Side-chain changes in a minibinder against a Lysobacter PqqD family protein

The binder covered a surface of the PqqD family protein built mainly from beta strands and their connecting loops, where aromatic and aliphatic side chains lay among several arginines. The binder itself was a 63-residue helical miniprotein. All structures and binding effects described here were computed, and none was measured.

Target sequence: MNADDSVRKADGVRWRPVPQAECLMVFSPHSGRIHWLALDTWLLFELCDGRNVDAVARGYAELAGDKLGGGDARARAERGLASLLGSRLIEAAPA

Starting binder sequence: MDEDDIAFEKIYKLLVIVLEKLKKNGSPDKIEKLKRKLVNGEISSKGDSSKHIKDKFEKEIKD

Folding the sequences together gives this model.
């Protein structure tokens, strides 16, 4: 996954917030199952709207960065995106 | 609404009922436990049907 790749929610995924449990309920027809995203991964999922990986990482760092103490925010964003991609909740496309 | 939408919505509504019962019973530790099970994939797995997830939620209510 390259910094210039665009990321977006995968076709046909559905989701509902579950504020009582601080998670997002997401169904993917590609995986055929329901996934439950904790707050950090939920934020990354929200940011996947067609912007590139670098823009996602910047948005994540801006919204969560003071809590993470610097450079770790980008690495955490990249790991969360890889997890979402591996679960087939998002799709990546080259620039 | 297709069958996947109907199944998804039923699971969502059941989860809300479970969480509201746990909240009404003053069980914040059970809510946190349930959240951890959900996020860690202990209730959701590849190939699980909505019926398996429903059975697991009903177990949490009885406990």
């Amino acid at each position: 996954m390259n910094a210039d790749d665009s990321v977006r929610k995968a076709d046909g995924v559905r989701w509902r917030p579950v504020p009582q449990a601080e998670c997002l309920m997401v169904f993917s027809p590609h995986s055929g199952r329901i996934h439950w995203l904790a707050l950090d991964t939920w934020l990354l999922f929200e940011l996947c709207d067609g912007r590139n990986v670098d823009a996602v990482a910047r948005g994540y760092a801006e919204l969560a960065g003071d809590k993470l103490g610097g450079g770790d925010a980008r690495a955490r964003a990249e790991r969360g995106l890889a997890s979402l991609l591996g679960s087939r909740l998002i799709e990546a496309a080259p620039a | 609404m297709d069958e996947d939408d109907i199944a998804f919505e039923k699971i969502y509504k059941l989860l809300v009922i479970v969480l509201e019962k746990l909240k009404k019973n003053g069980s914040p530790d059970k809510i946190e436990k349930l959240k951890r099970k959900l996020v860690n994939g202990e209730i959701s797995s590849k190939g699980d049907s909505s019926k398996h997830i429903k059975d697991k939620f009903e177990k949490e209510i009885k406990d």

In the starting model, the binder's first helix lay across the target's strands, while its second helix reached target A21, E22, W36 and A38. Each mutant was compared with the baseline, the best design up to that point.

L19F, in the first helix, was predicted to impair binding. Leucine had rested against Q20 and A21 in a target loop, and phenylalanine touched the same residues. The ring found no new partner and may have fitted less comfortably, so leucine stayed.

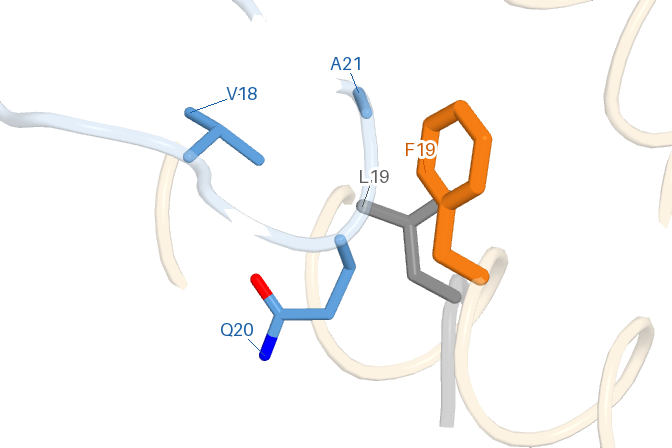
L19F beside target V18, Q20 and A21, with the old side chain gray, the new one orange and target residues blue. Dashes in these pictures mark polar contacts in a single prediction; the discussion ignores those that don't recur across predictions.

F57E, in the third helix, was predicted to destabilize the complex severely, leaving no reliable binding pose. F57 had made no consistent contact with the target, so the interface offered no direct explanation. A charge in place of an aromatic ring may have disturbed the binder's own core.

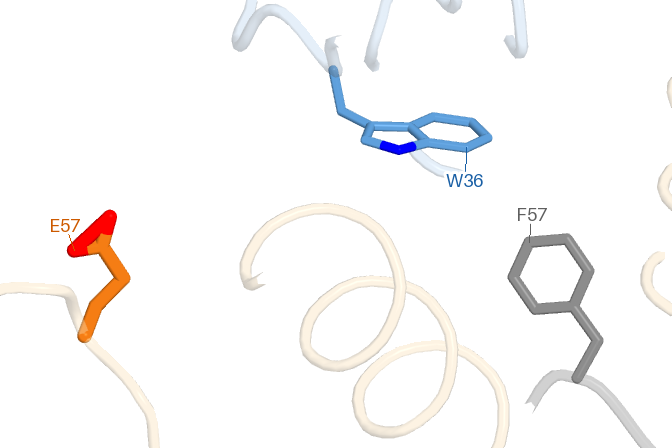
F57E laid onto the baseline pose, with target W36.

D2F left predicted binding essentially unchanged. The aspartate, at the start of the first helix, had formed a salt bridge with target R14, whereas phenylalanine made no lasting contact. That bridge appeared dispensable, but the change brought no advantage and was not kept.

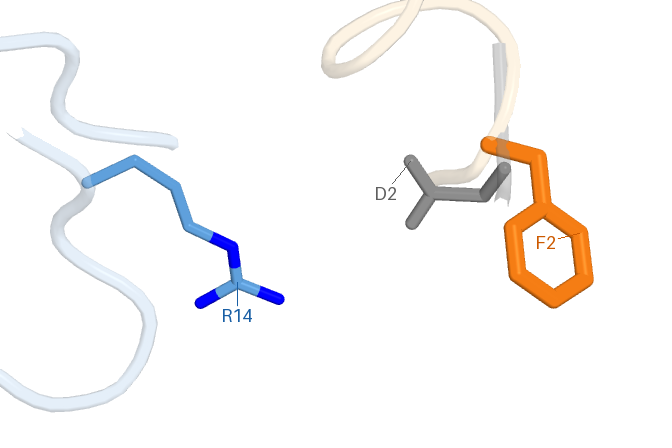
D2F near target R14.

With F8T, binding was predicted to be greatly impaired, and the binder could not be placed with confidence. From the first helix, F8 had lain against target W15, R16, M25, V26, F27 and I34. Small, polar threonine probably could not cover this broad, largely nonpolar patch.

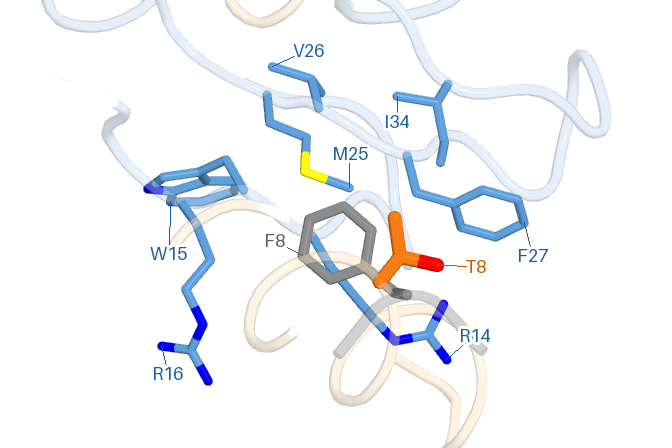
F8T laid onto the baseline pose, with target R14, W15, R16, M25, V26, F27 and I34.

I11K was predicted to destabilize the complex sharply and gave no dependable pose. One helical turn beyond F8, the isoleucine had met target M25 and I34. Lysine would have brought a charge to these hydrophobic side chains, where shedding its water was likely to be costly.

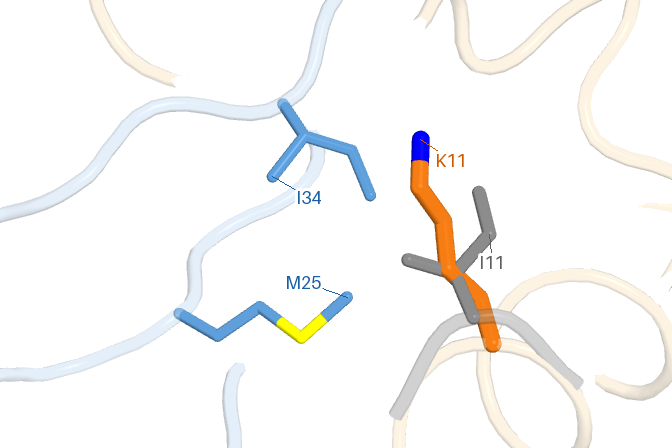
I11K beside target M25 and I34.

For F8M/E20V/L38K, the prediction was a major impairment of binding, with the pose left uncertain. The changes removed the ring at position 8, the glutamate that had hydrogen-bonded to target Q20, and a second-helix leucine that had leaned on target W36. Each was a plausible liability, but their effects could not be separated.

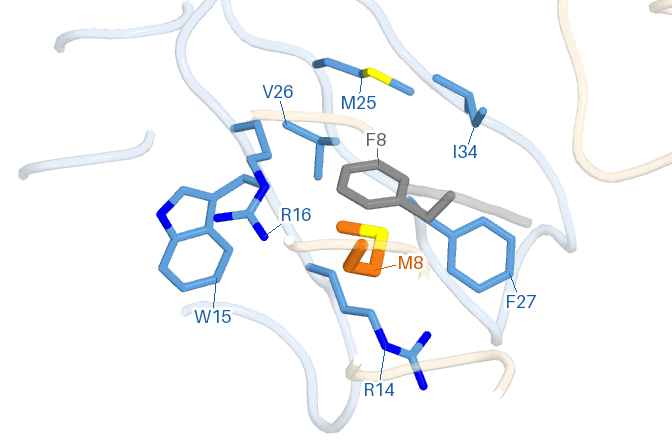
F8M from the triple mutant laid onto the baseline pose, with target R14, W15, R16, M25, V26, F27 and I34.

D2Q had no appreciable effect on the predicted stability of the complex. Like phenylalanine, glutamine gave up the salt bridge to target R14 without forming a steady replacement. The bridge probably counted for little, perhaps because binder D5 also paired with R14. The starting design remained the baseline.

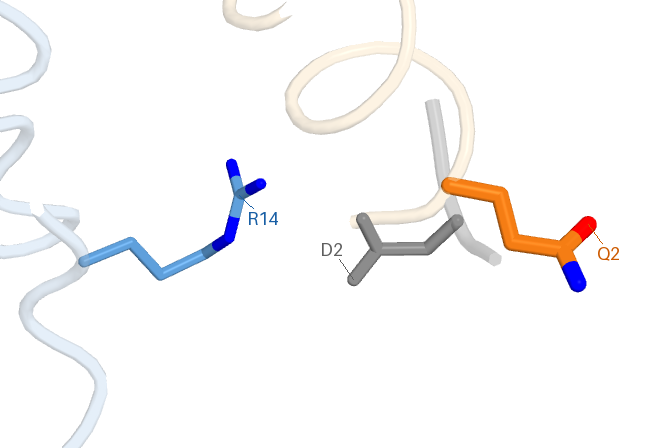
D2Q near target R14.

D5E/L15T/G41L was predicted to stabilize the complex greatly and became the baseline. In the first helix, E5 only grazed target R14, with which D5 had formed a salt bridge. T15 merely brushed target V18, M25 and W36, where L15 had sat against V18 and W36. In the loop after the second helix, L41 put a hydrophobic side chain on target W36, where glycine had made no steady contact.

Other binder residues shifted too. I11 reached target W36, and E42 settled against target H35 and formed a salt bridge with target R33, while V39 lost W36 and K46 lost R33. Closer engagement of the loop was a reasonable explanation for the gain, although no single change could be credited.

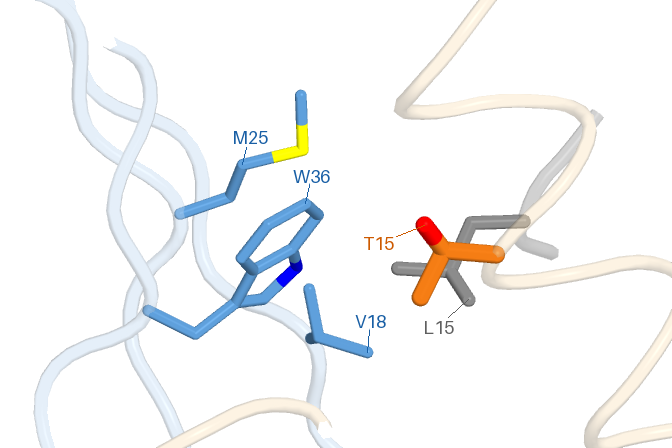
L15T from the triple mutant, with target V18, M25 and W36.

T15L/E42T/S45V was predicted to impair binding and was set aside. L15 regained its hold on target V18 and W36. In the binder's loop, V45 gave up serine's side-chain hydrogen bond to the backbone of target G32, kept the backbone-to-backbone one, and met target F27 and I34. T42 lost glutamate's salt bridge to target R33 and its contact with H35. Binder I11 and L41 also stopped packing against W36, although L41 gained a backbone hydrogen bond there. The losses may have outweighed the gains, but this mutant could not show which change was responsible.

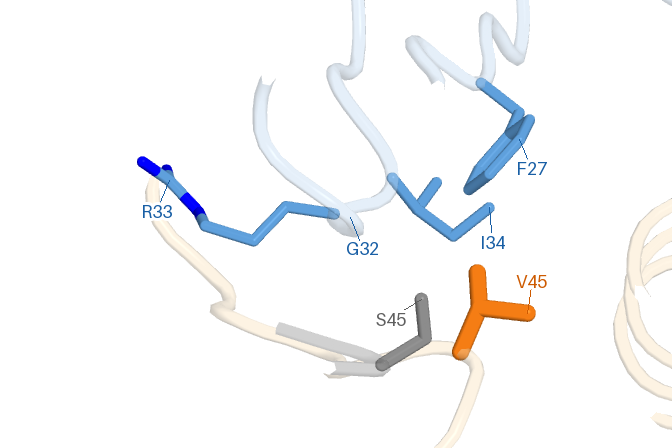
S45V from the triple mutant, with target F27, G32, R33 and I34.

V39L was predicted to improve binding and joined the baseline. From the second helix, valine had reached only target A38, while leucine extended to W36 and L37 as well. The extra carbon apparently let it cover more of this hydrophobic strand.

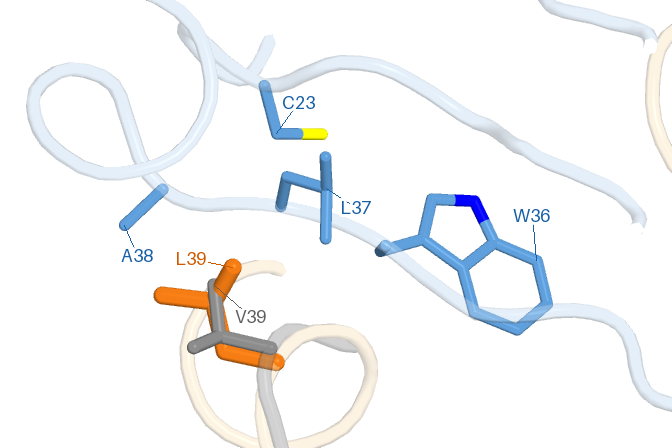
V39L with target C23, W36, L37 and A38.

A large destabilization of the complex was predicted for L38F, which was discarded. Phenylalanine still lay against target W36, as leucine had, and binder I43 gained contact with target I34. However, binder I11 and L41 lost W36, and E42 lost target H35. The bulkier ring seemed to have crowded the side chains gathered around the tryptophan.

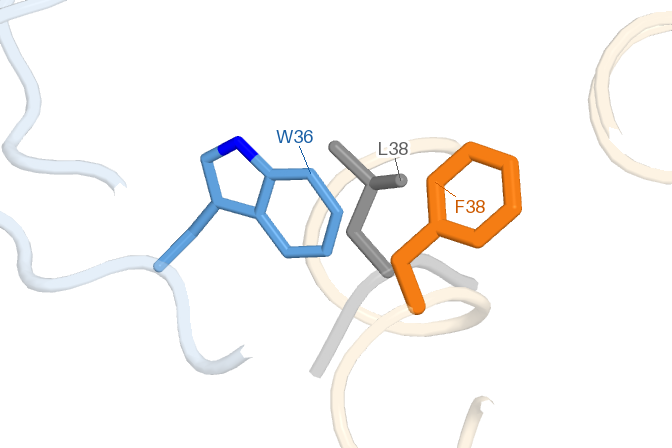
L38F and target W36, with the baseline binder laid onto the mutant's pose.

F8V was predicted to impair binding heavily. Valine held on to target M25 and F27 but no longer reached W15, R16, V26 or I34. New contacts, including a salt bridge from binder E5 to target R16, did not compensate, and binder L41 and F57 lost contact with target W36. Together with F8T, this suggested that position 8 needed the breadth of a ring as well as nonpolar character.

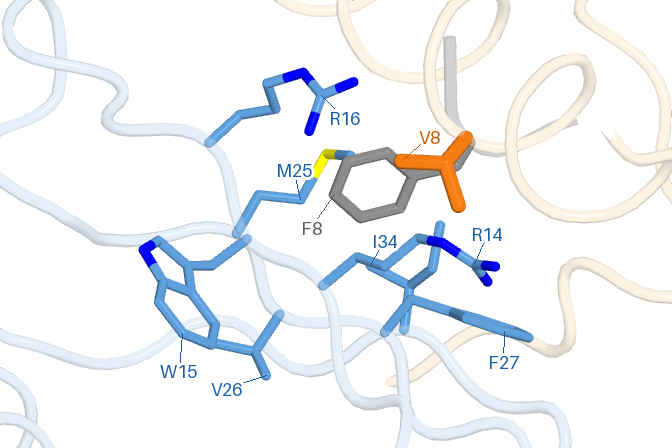
F8V with target R14, W15, R16, M25, V26, F27 and I34.

L19V/E42A/K46E was predicted to destabilize the complex so much that no trustworthy pose emerged. Valine shortened the side chain facing target Q20 and A21, alanine removed the one engaging target R33 and H35, and glutamate reversed a loop charge that had only skimmed target G32. Losing the R33 salt bridge may have mattered, as it might have with E42T, but neither mutant tested this alone.

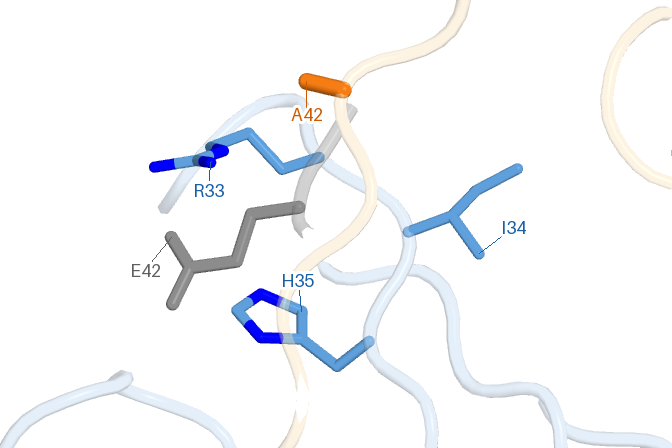
E42A from the triple mutant, with target R33, I34 and H35.

Binding was predicted to be severely impaired by I43A, for which no clear pose was found. In the binder's loop, I43 had hydrogen-bonded backbone to backbone with target I34 and set its side chain on target W36. Alanine could in principle make the same hydrogen bond, so the side chain was probably needed to cover the tryptophan or to steady the loop.

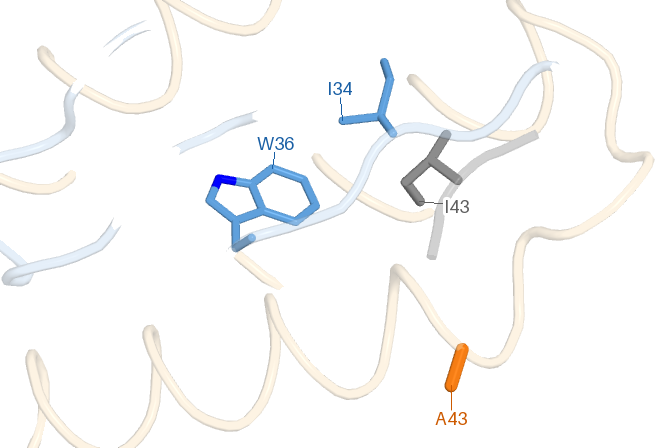
I43A laid onto the baseline pose, with target I34 and W36.

V16F/L19M/K46L was predicted to destabilize the complex markedly and yielded no convincing pose. V16 had made only glancing contact with target Q20, as K46 had with target G32, while L19 had lain against target Q20 and A21. A larger ring and a more flexible chain may have fitted poorly beside that target loop, but the cause remained unresolved.

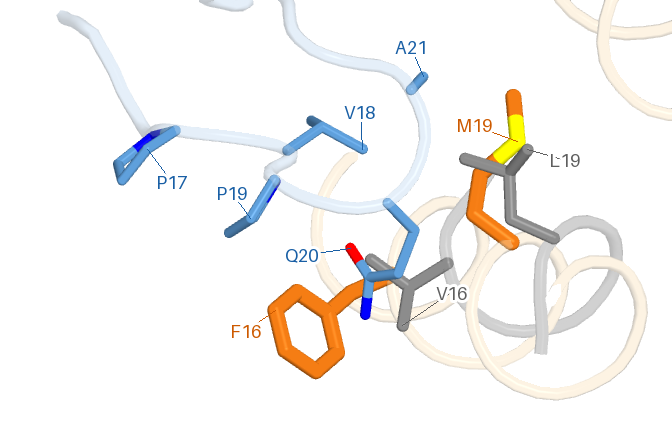
L19M and V16F from the triple mutant, with target P17, V18, P19, Q20 and A21.

L19R brought a steep predicted impairment of binding and an unreliable pose. Arginine put a long, charged side chain where leucine had met the uncharged target residues Q20 and A21. Taken with L19F, this pointed to a preference for a medium-sized hydrophobic residue.

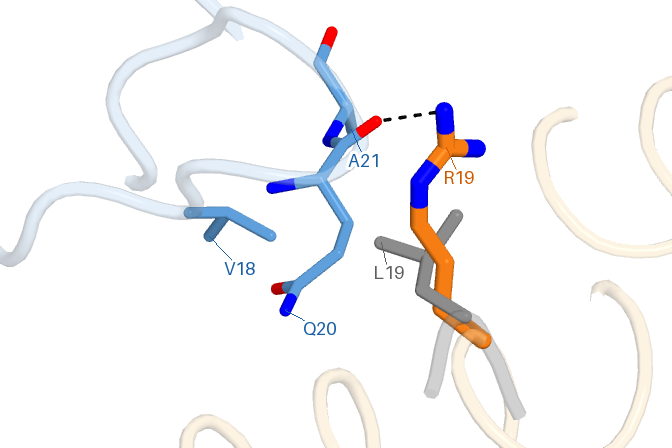
L19R with target V18, Q20 and A21.

S45V was predicted to stabilize the complex and was adopted. Valine gave up serine's side-chain hydrogen bond to target G32 but preserved the bond between the backbones, and it nestled against target F27, G32 and I34. The nonpolar contact evidently outweighed the lost polar one. The same change had appeared in T15L/E42T/S45V, suggesting that its companions caused that setback, although the baseline then lacked V39L.

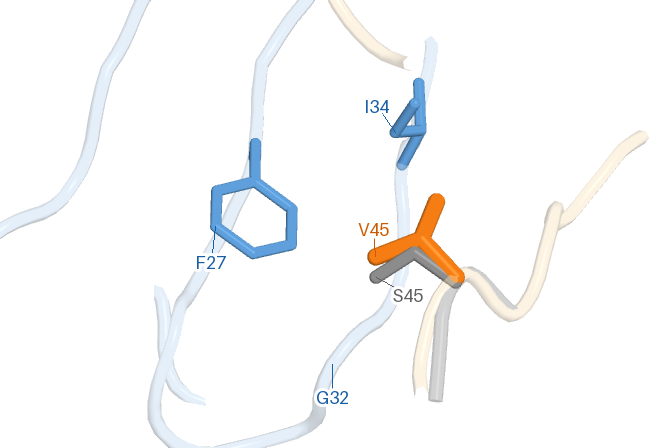
S45V with target F27, G32 and I34.

The best design overall carried D5E/L15T/V39L/G41L/S45V. It was predicted to bind far better than the starting design, and its interface was modelled with confidence. In that model, E5 formed a salt bridge with target R14, and F57 touched target W36.

Final binder sequence: MDEDEIAFEKIYKLTVIVLEKLKKNGSPDKIEKLKRKLLNLEISVKGDSSKHIKDKFEKEIKD

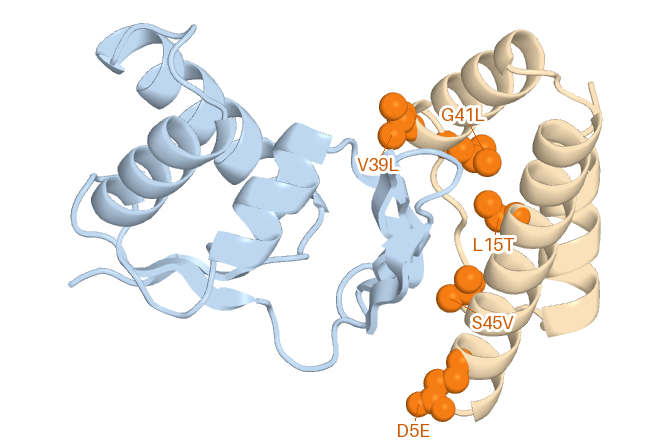
The final complex, with the target pale blue, the binder pale orange and the side chains that differ from the start as orange spheres.

For this target, the predictions favored broad hydrophobic coverage of the strands. Binder position 8 called for phenylalanine over the patch around target M25, F27 and I34, flanked by isoleucine at 11 and valine at 45. Target W36 was best surrounded by aliphatic side chains, with leucines at binder positions 38, 39 and 41 and isoleucine at 43, although L41 was never tested alone. Leucine suited binder position 19, and phenylalanine was worth keeping at 57.

Among polar contacts, the favored design retained backbone hydrogen bonds from binder 43 and 45 to target I34 and G32. It also paired binder E42 with target R33, a salt bridge whose separate value remained uncertain, while binder position 2 tolerated losing its charge. The predictions argued against small residues at binder positions 8 and 43, rings at 19 and 38, and charges at 11, 19 and 57.